Substitutions in a nanobody against an Acidobacteriota ferredoxin

The target, ferredoxin from Acidobacteriota: MPGAFRFAGVMALVRVAAAADLGADSVLEVLVGDTPYAICNVGGKITALYGICPHRGGPLGQGAIAGQNVLCPWHAWEWNCATGVNDMDPSKKVAVCDLKIEGGEILLSLPD

The starting nanobody, numbered sequentially rather than by an antibody scheme: EVQLVESGGGLVQAGDSLRLSCTASGRTLSDDAVAWFRQAPGKEREFVSVIFLYPGKTDYADSVRGRFSISADSAKNTVYLQMNSLKPEDTAVYYCAVQRQPRWLLRGLREAYDHWGQGTQVTVSS

All structures and outcomes here were computational predictions, assessed at the binding interface, and none was measured.

1. The first variant changed the binder's P to T at position 55 in CDR2 and R to K at position 103 in CDR3, and the calculation disfavored it. In the starting design, which remained the parent, P55 lay against target W77 and R103 against target W74. The variant could not be placed reliably, although lysine preserved the positive charge.

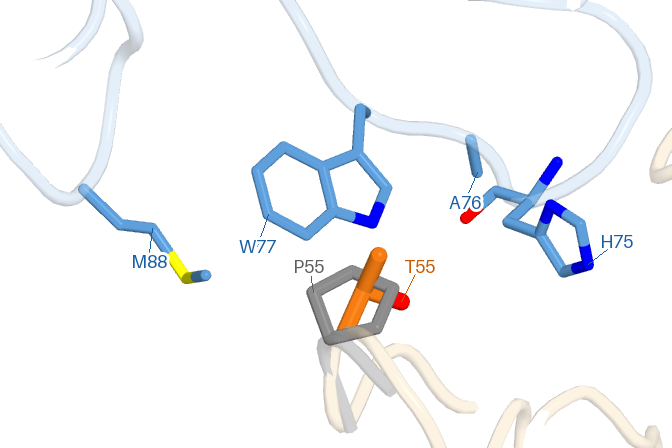
P to T at position 55 is overlaid on the parent's pose, with the old side chain gray, the new one orange, and target H75, A76, W77 and M88 blue. Each close-up shows one of several predicted models, with close polar atoms joined by dashes; the text goes by what most predictions agree on, which may be fewer bonds.

2. Y to L at position 54, with R to F at position 103, was disfavored. The parent's Y54 in CDR2 had rested on target H55 and W77. No dependable pose emerged, which suggested that hydrophobic character alone was not enough beside these target rings.

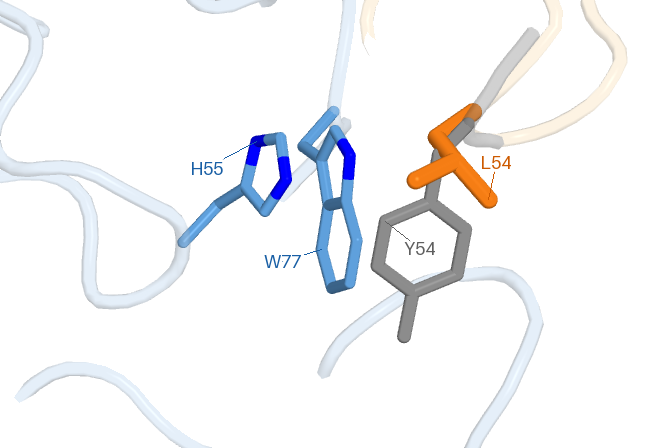
Y to L at position 54 is shown with target H55 and W77.

3. K to Y at position 57, P to D at position 102 and W to M at position 104 were together disfavored by the calculation. Binder K57 had formed a salt bridge with target E78, P102 had touched target H75, and W104 had covered target L71 and A76. The variant's placement was uncertain, perhaps because a charge pair and two rings disappeared at once.

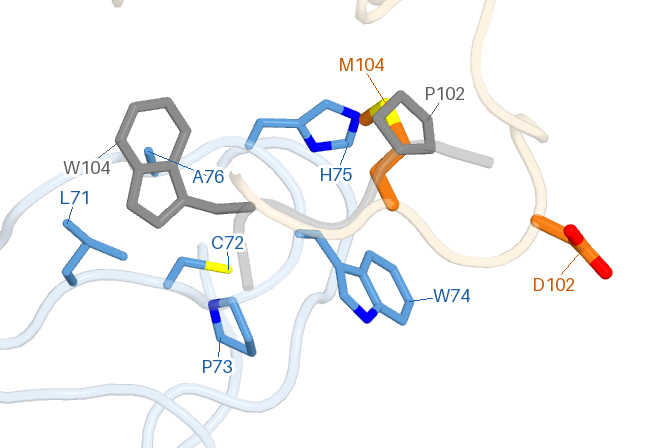
W to M at position 104 and P to D at position 102 are overlaid on the parent's pose beside target L71 through A76.

4. Y to Q at position 54 came with W to Y at position 104, and the calculation favored the pair, making this the parent. Q54 exchanged packing on target H55 and W77 for a backbone hydrogen bond to W77. Y104 still covered target L71 and A76 and added packing on P73, keeping the backbone hydrogen bond with P73 but not W74. The smaller ring may have fitted better, but either substitution could have produced the gain.

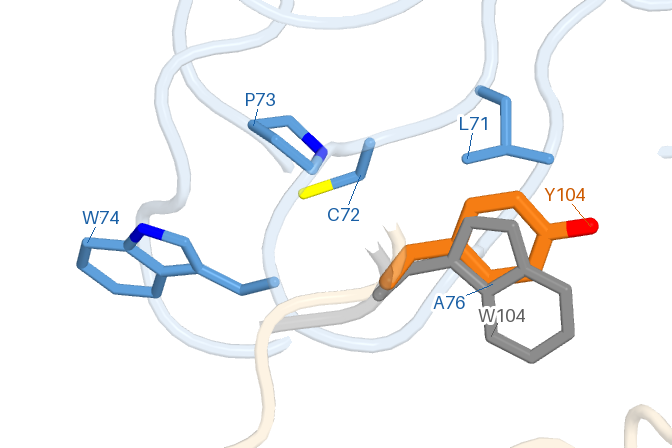
W to Y at position 104 is shown with target L71, P73, W74 and A76.

5. D to K at position 31, P to I at position 55 and R to M at position 103 were strongly disfavored. In CDR1, the parent's D31 made a salt bridge with target R56, a hydrogen bond to target H55 and a backbone hydrogen bond to target H75. Lysine would plausibly repel that arginine, though there was no trustworthy pose to inspect.

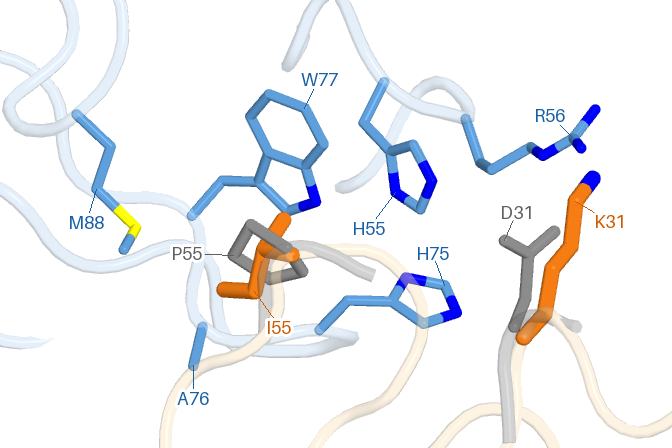
P to I at position 55 and D to K at position 31 are overlaid on the parent's pose near target H55, R56, H75 and W77.

6. The next variant combined D to G at position 31, P to L at position 55 and Y to I at position 104. The calculation disfavored it heavily and found no convincing placement. Glycine could not pair with target R56, and branched isoleucine may have been a poor replacement for a flat ring over target L71, P73 and A76.

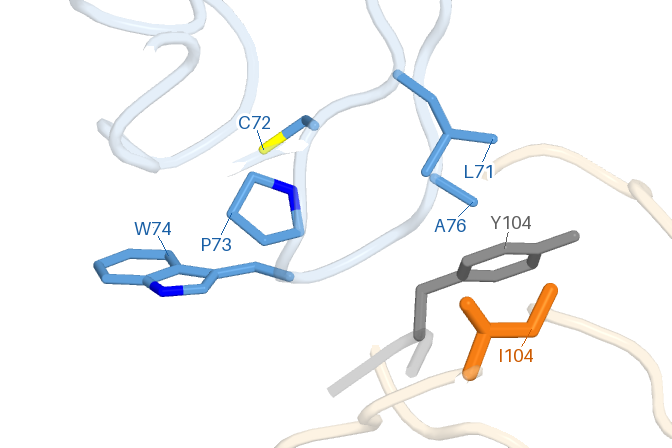
Y to I at position 104 is overlaid on the parent's pose beside target L71, P73 and A76.

7. F to G at position 52, with Y to S at position 104, was also strongly disfavored. The parent's F52 in CDR2 had leaned on target H75, next to the patch under binder Y104. Removing both aromatic rings probably cost much of the packing surface, although the new arrangement was unresolved.

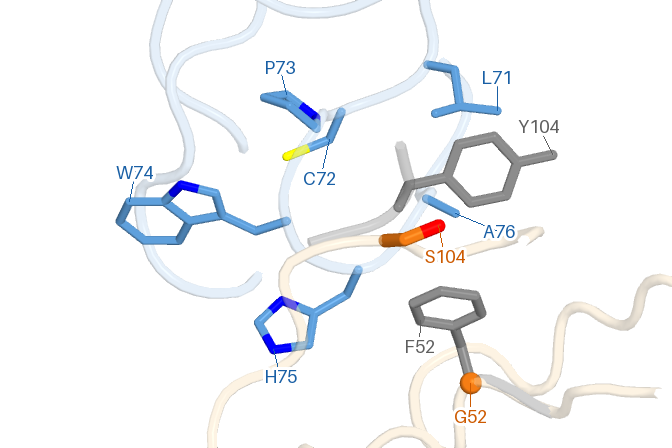
Y to S at position 104 and F to G at position 52 are overlaid on the parent's pose beside target L71 through A76.

8. D to T at position 31, P to S at position 102 and Y to F at position 104 were disfavored by a wide margin, with no reliable pose. Threonine lacked the charge for target R56, serine may have loosened the loop at target H75, and phenylalanine lacked tyrosine's hydroxyl. Their effects could not be separated.

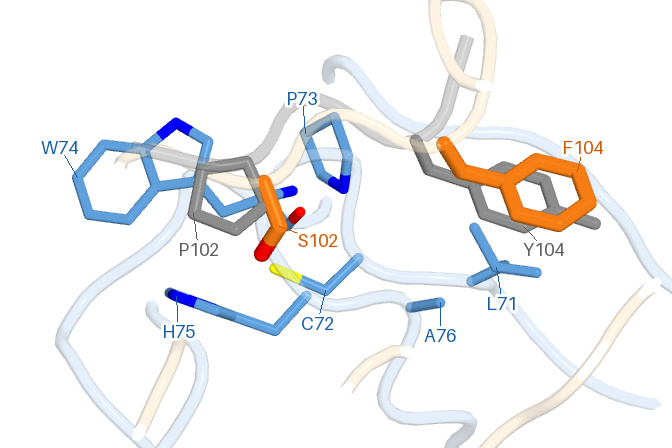
Y to F at position 104 and P to S at position 102 are overlaid on the parent's pose beside target L71 through A76.

9. Within CDR3, Q to E at position 101, L to F at position 105 and E to D at position 111 were strongly favored, and all three were carried forward. L105 had made no lasting contact, whereas F105 settled against target G63, A64 and P73. Such small residues can leave room for a flat ring to lie close. Binder positions 101 and 111 had no persistent contact before or after, so F105 was the likeliest contributor, though it was not tested alone.

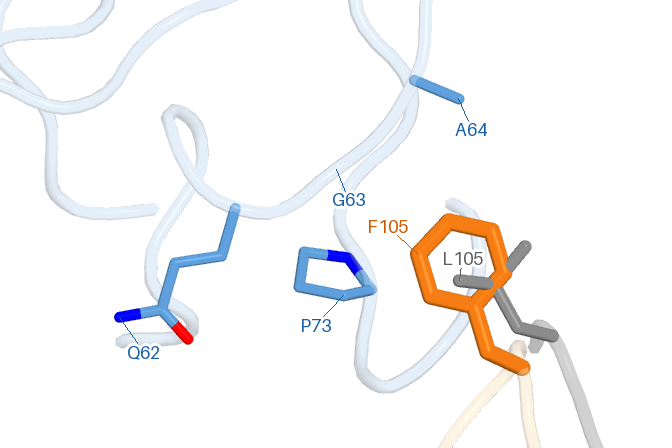
L to F at position 105 is shown with target Q62, G63, A64 and P73.

10. K to W at position 57, R to W at position 103 and Y to K at position 104 made a variant that the calculation strongly disfavored and could not place with confidence. It removed the positive partner of target E78 and put a charge where a ring had met nonpolar target L71, P73 and A76, both plausible costs.

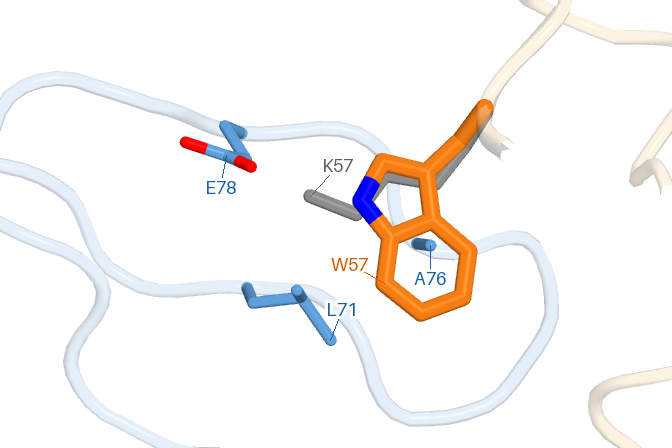
K to W at position 57 is overlaid on the parent's pose near target L71, A76 and E78.

11. P to V at position 55, with F to W at position 105, was heavily disfavored. V55 reached target A76 and M88 as well as W77. W105 stayed on target G63 and A64 and hydrogen-bonded to the backbone of Q62, but left P73. Elsewhere, despite some new contacts, binder D31 and Q54 lost their backbone hydrogen bonds to target H75 and W77. The interface may have shifted at the expense of more useful interactions.

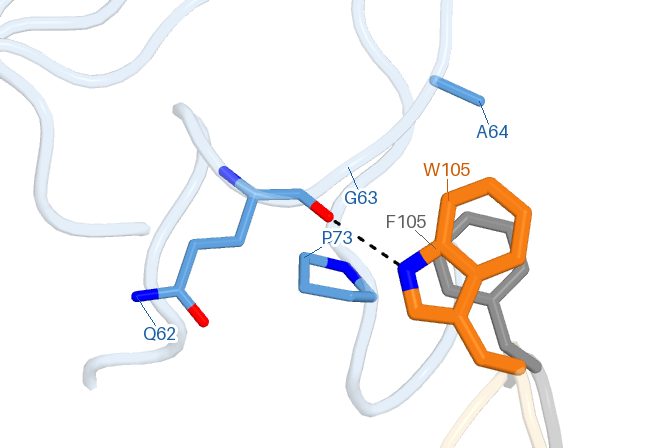
F to W at position 105 is shown with target Q62, G63, A64 and P73.

12. Q to Y at position 54, P to N at position 55 and F to E at position 105 were sharply disfavored by the calculation. No credible pose remained. Both binder residues that had met target W77 were altered, and glutamate was probably ill suited to the nonpolar surface of target G63, A64 and P73.

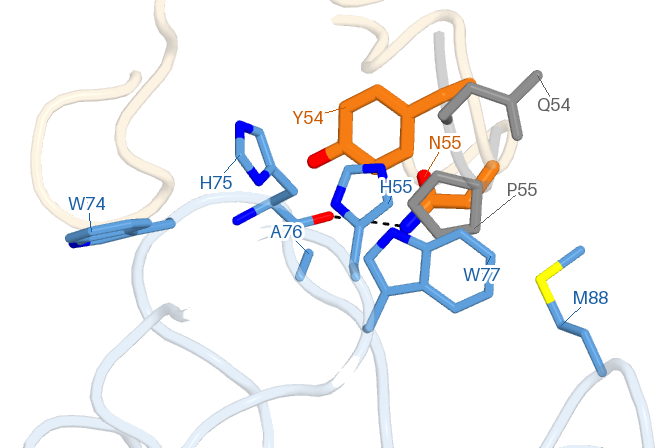
Q to Y at position 54 and P to N at position 55 are shown with target H55, W77 and M88.

13. P to M at position 55, K to R at position 57 and R to H at position 103 were disfavored. M55 added packing on target M88, while R57 formed salt bridges with target E78 and D87 and hydrogen-bonded to the backbone of A76. However, H103 only grazed target P73 and W74, and binder Q54 and Y104 lost backbone hydrogen bonds with target W77 and W74. Those losses apparently outweighed the gains.

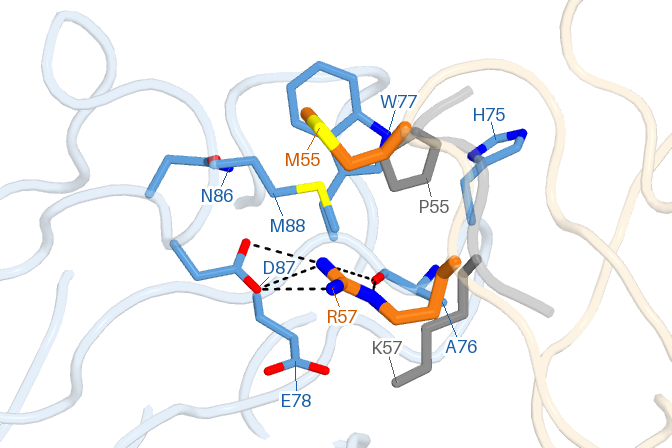
K to R at position 57 and P to M at position 55 are shown with target A76, W77, E78, D87 and M88.

14. D to R at position 31, F to I at position 52 and Y to F at position 104 came next, and the calculation strongly disfavored them. Arginine may have repelled target R56, and isoleucine offered no ring to target H75, but the pose was too uncertain to confirm either explanation.

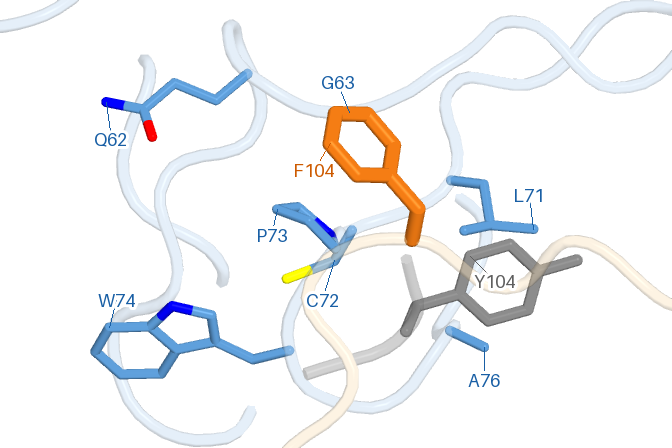
Y to F at position 104 is shown with target L71, P73, W74 and A76.

15. Q to N at position 99, G to E at position 108 and L to Q at position 109 were favored, and this variant became the parent. None of these CDR3 positions touched the target consistently before or after, so the contacts did not explain the gain.

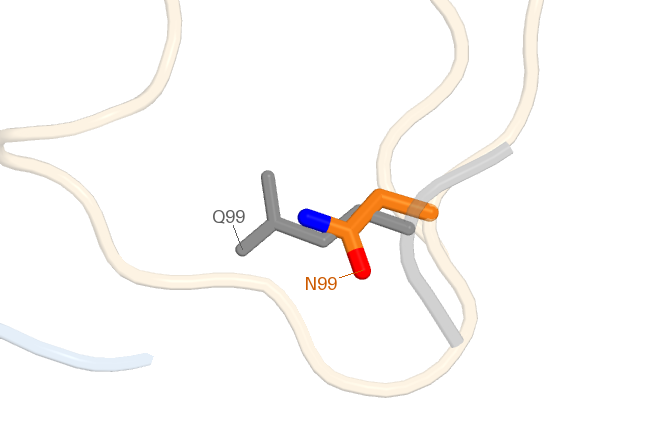
Q to N at position 99 is shown, with no target residue near enough to draw.

16. Q to Y at position 54, with F to L at position 105, was strongly disfavored. Y54 kept the backbone hydrogen bond to target W77 and added packing on target H55 and W77. L105 only brushed target P73 and no longer met G63 or A64, making the missing phenylalanine ring the more likely cause.

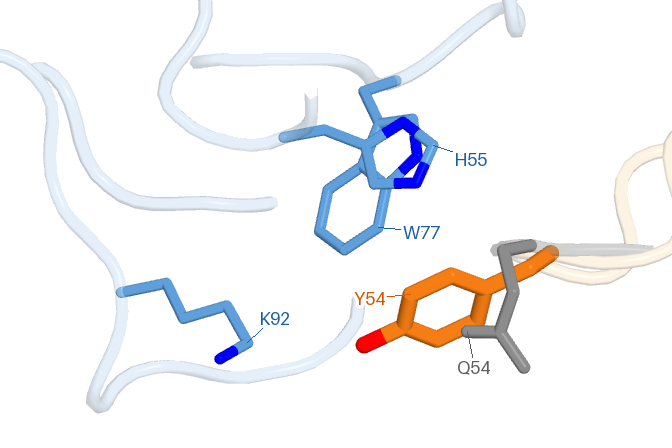
Q to Y at position 54 is shown with target H55, W77 and K92.

The best design was variant 15, which also carried the substitutions of variants 4 and 9. The calculation strongly favored it over the start and predicted its interface with confidence.

Its sequence: EVQLVESGGGLVQAGDSLRLSCTASGRTLSDDAVAWFRQAPGKEREFVSVIFLQPGKTDYADSVRGRFSISADSAKNTVYLQMNSLKPEDTAVYYCAVNREPRYFLREQRDAYDHWGQGTQVTVSS

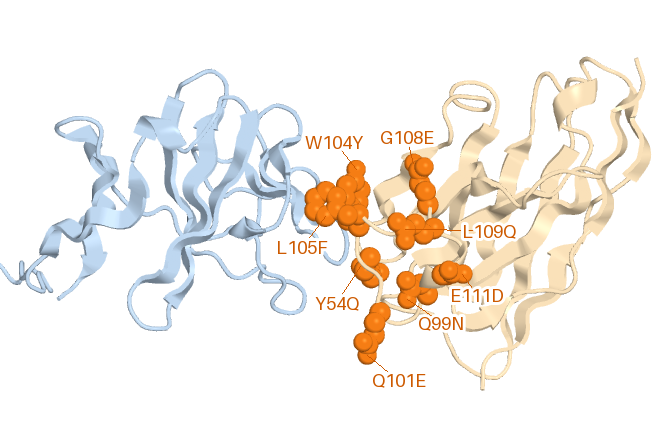
The whole final complex is shown with the target pale blue, the binder pale orange, and side chains that differ from the start as orange spheres.

Against this target, the predictions favored a binder gathered around the stretch from target L71 to E78. In CDR3, that meant aromatic rings of moderate size: Y104 over target L71, P73 and A76, with backbone hydrogen bonds to P73 and W74, and F105 over target G63, A64 and P73. Binder F52 and P102 set their rings against target H75, R103 laid its long side chain on target W74, and polar Q54 and compact P55 met target W77. Complementary charges completed the site, with acidic binder D31 facing target R56 and basic binder K57 facing target E78.

The predictions disfavored variants that removed those charges, replaced binder F52, P55, P102 or R103, put a nonaromatic residue at position 104, or exchanged F105 for leucine, tryptophan or glutamate. Because substitutions always came in groups, each preference at a single position remained an inference. Extra contacts did not pay off when established backbone hydrogen bonds were lost along with packing at position 103 or 105.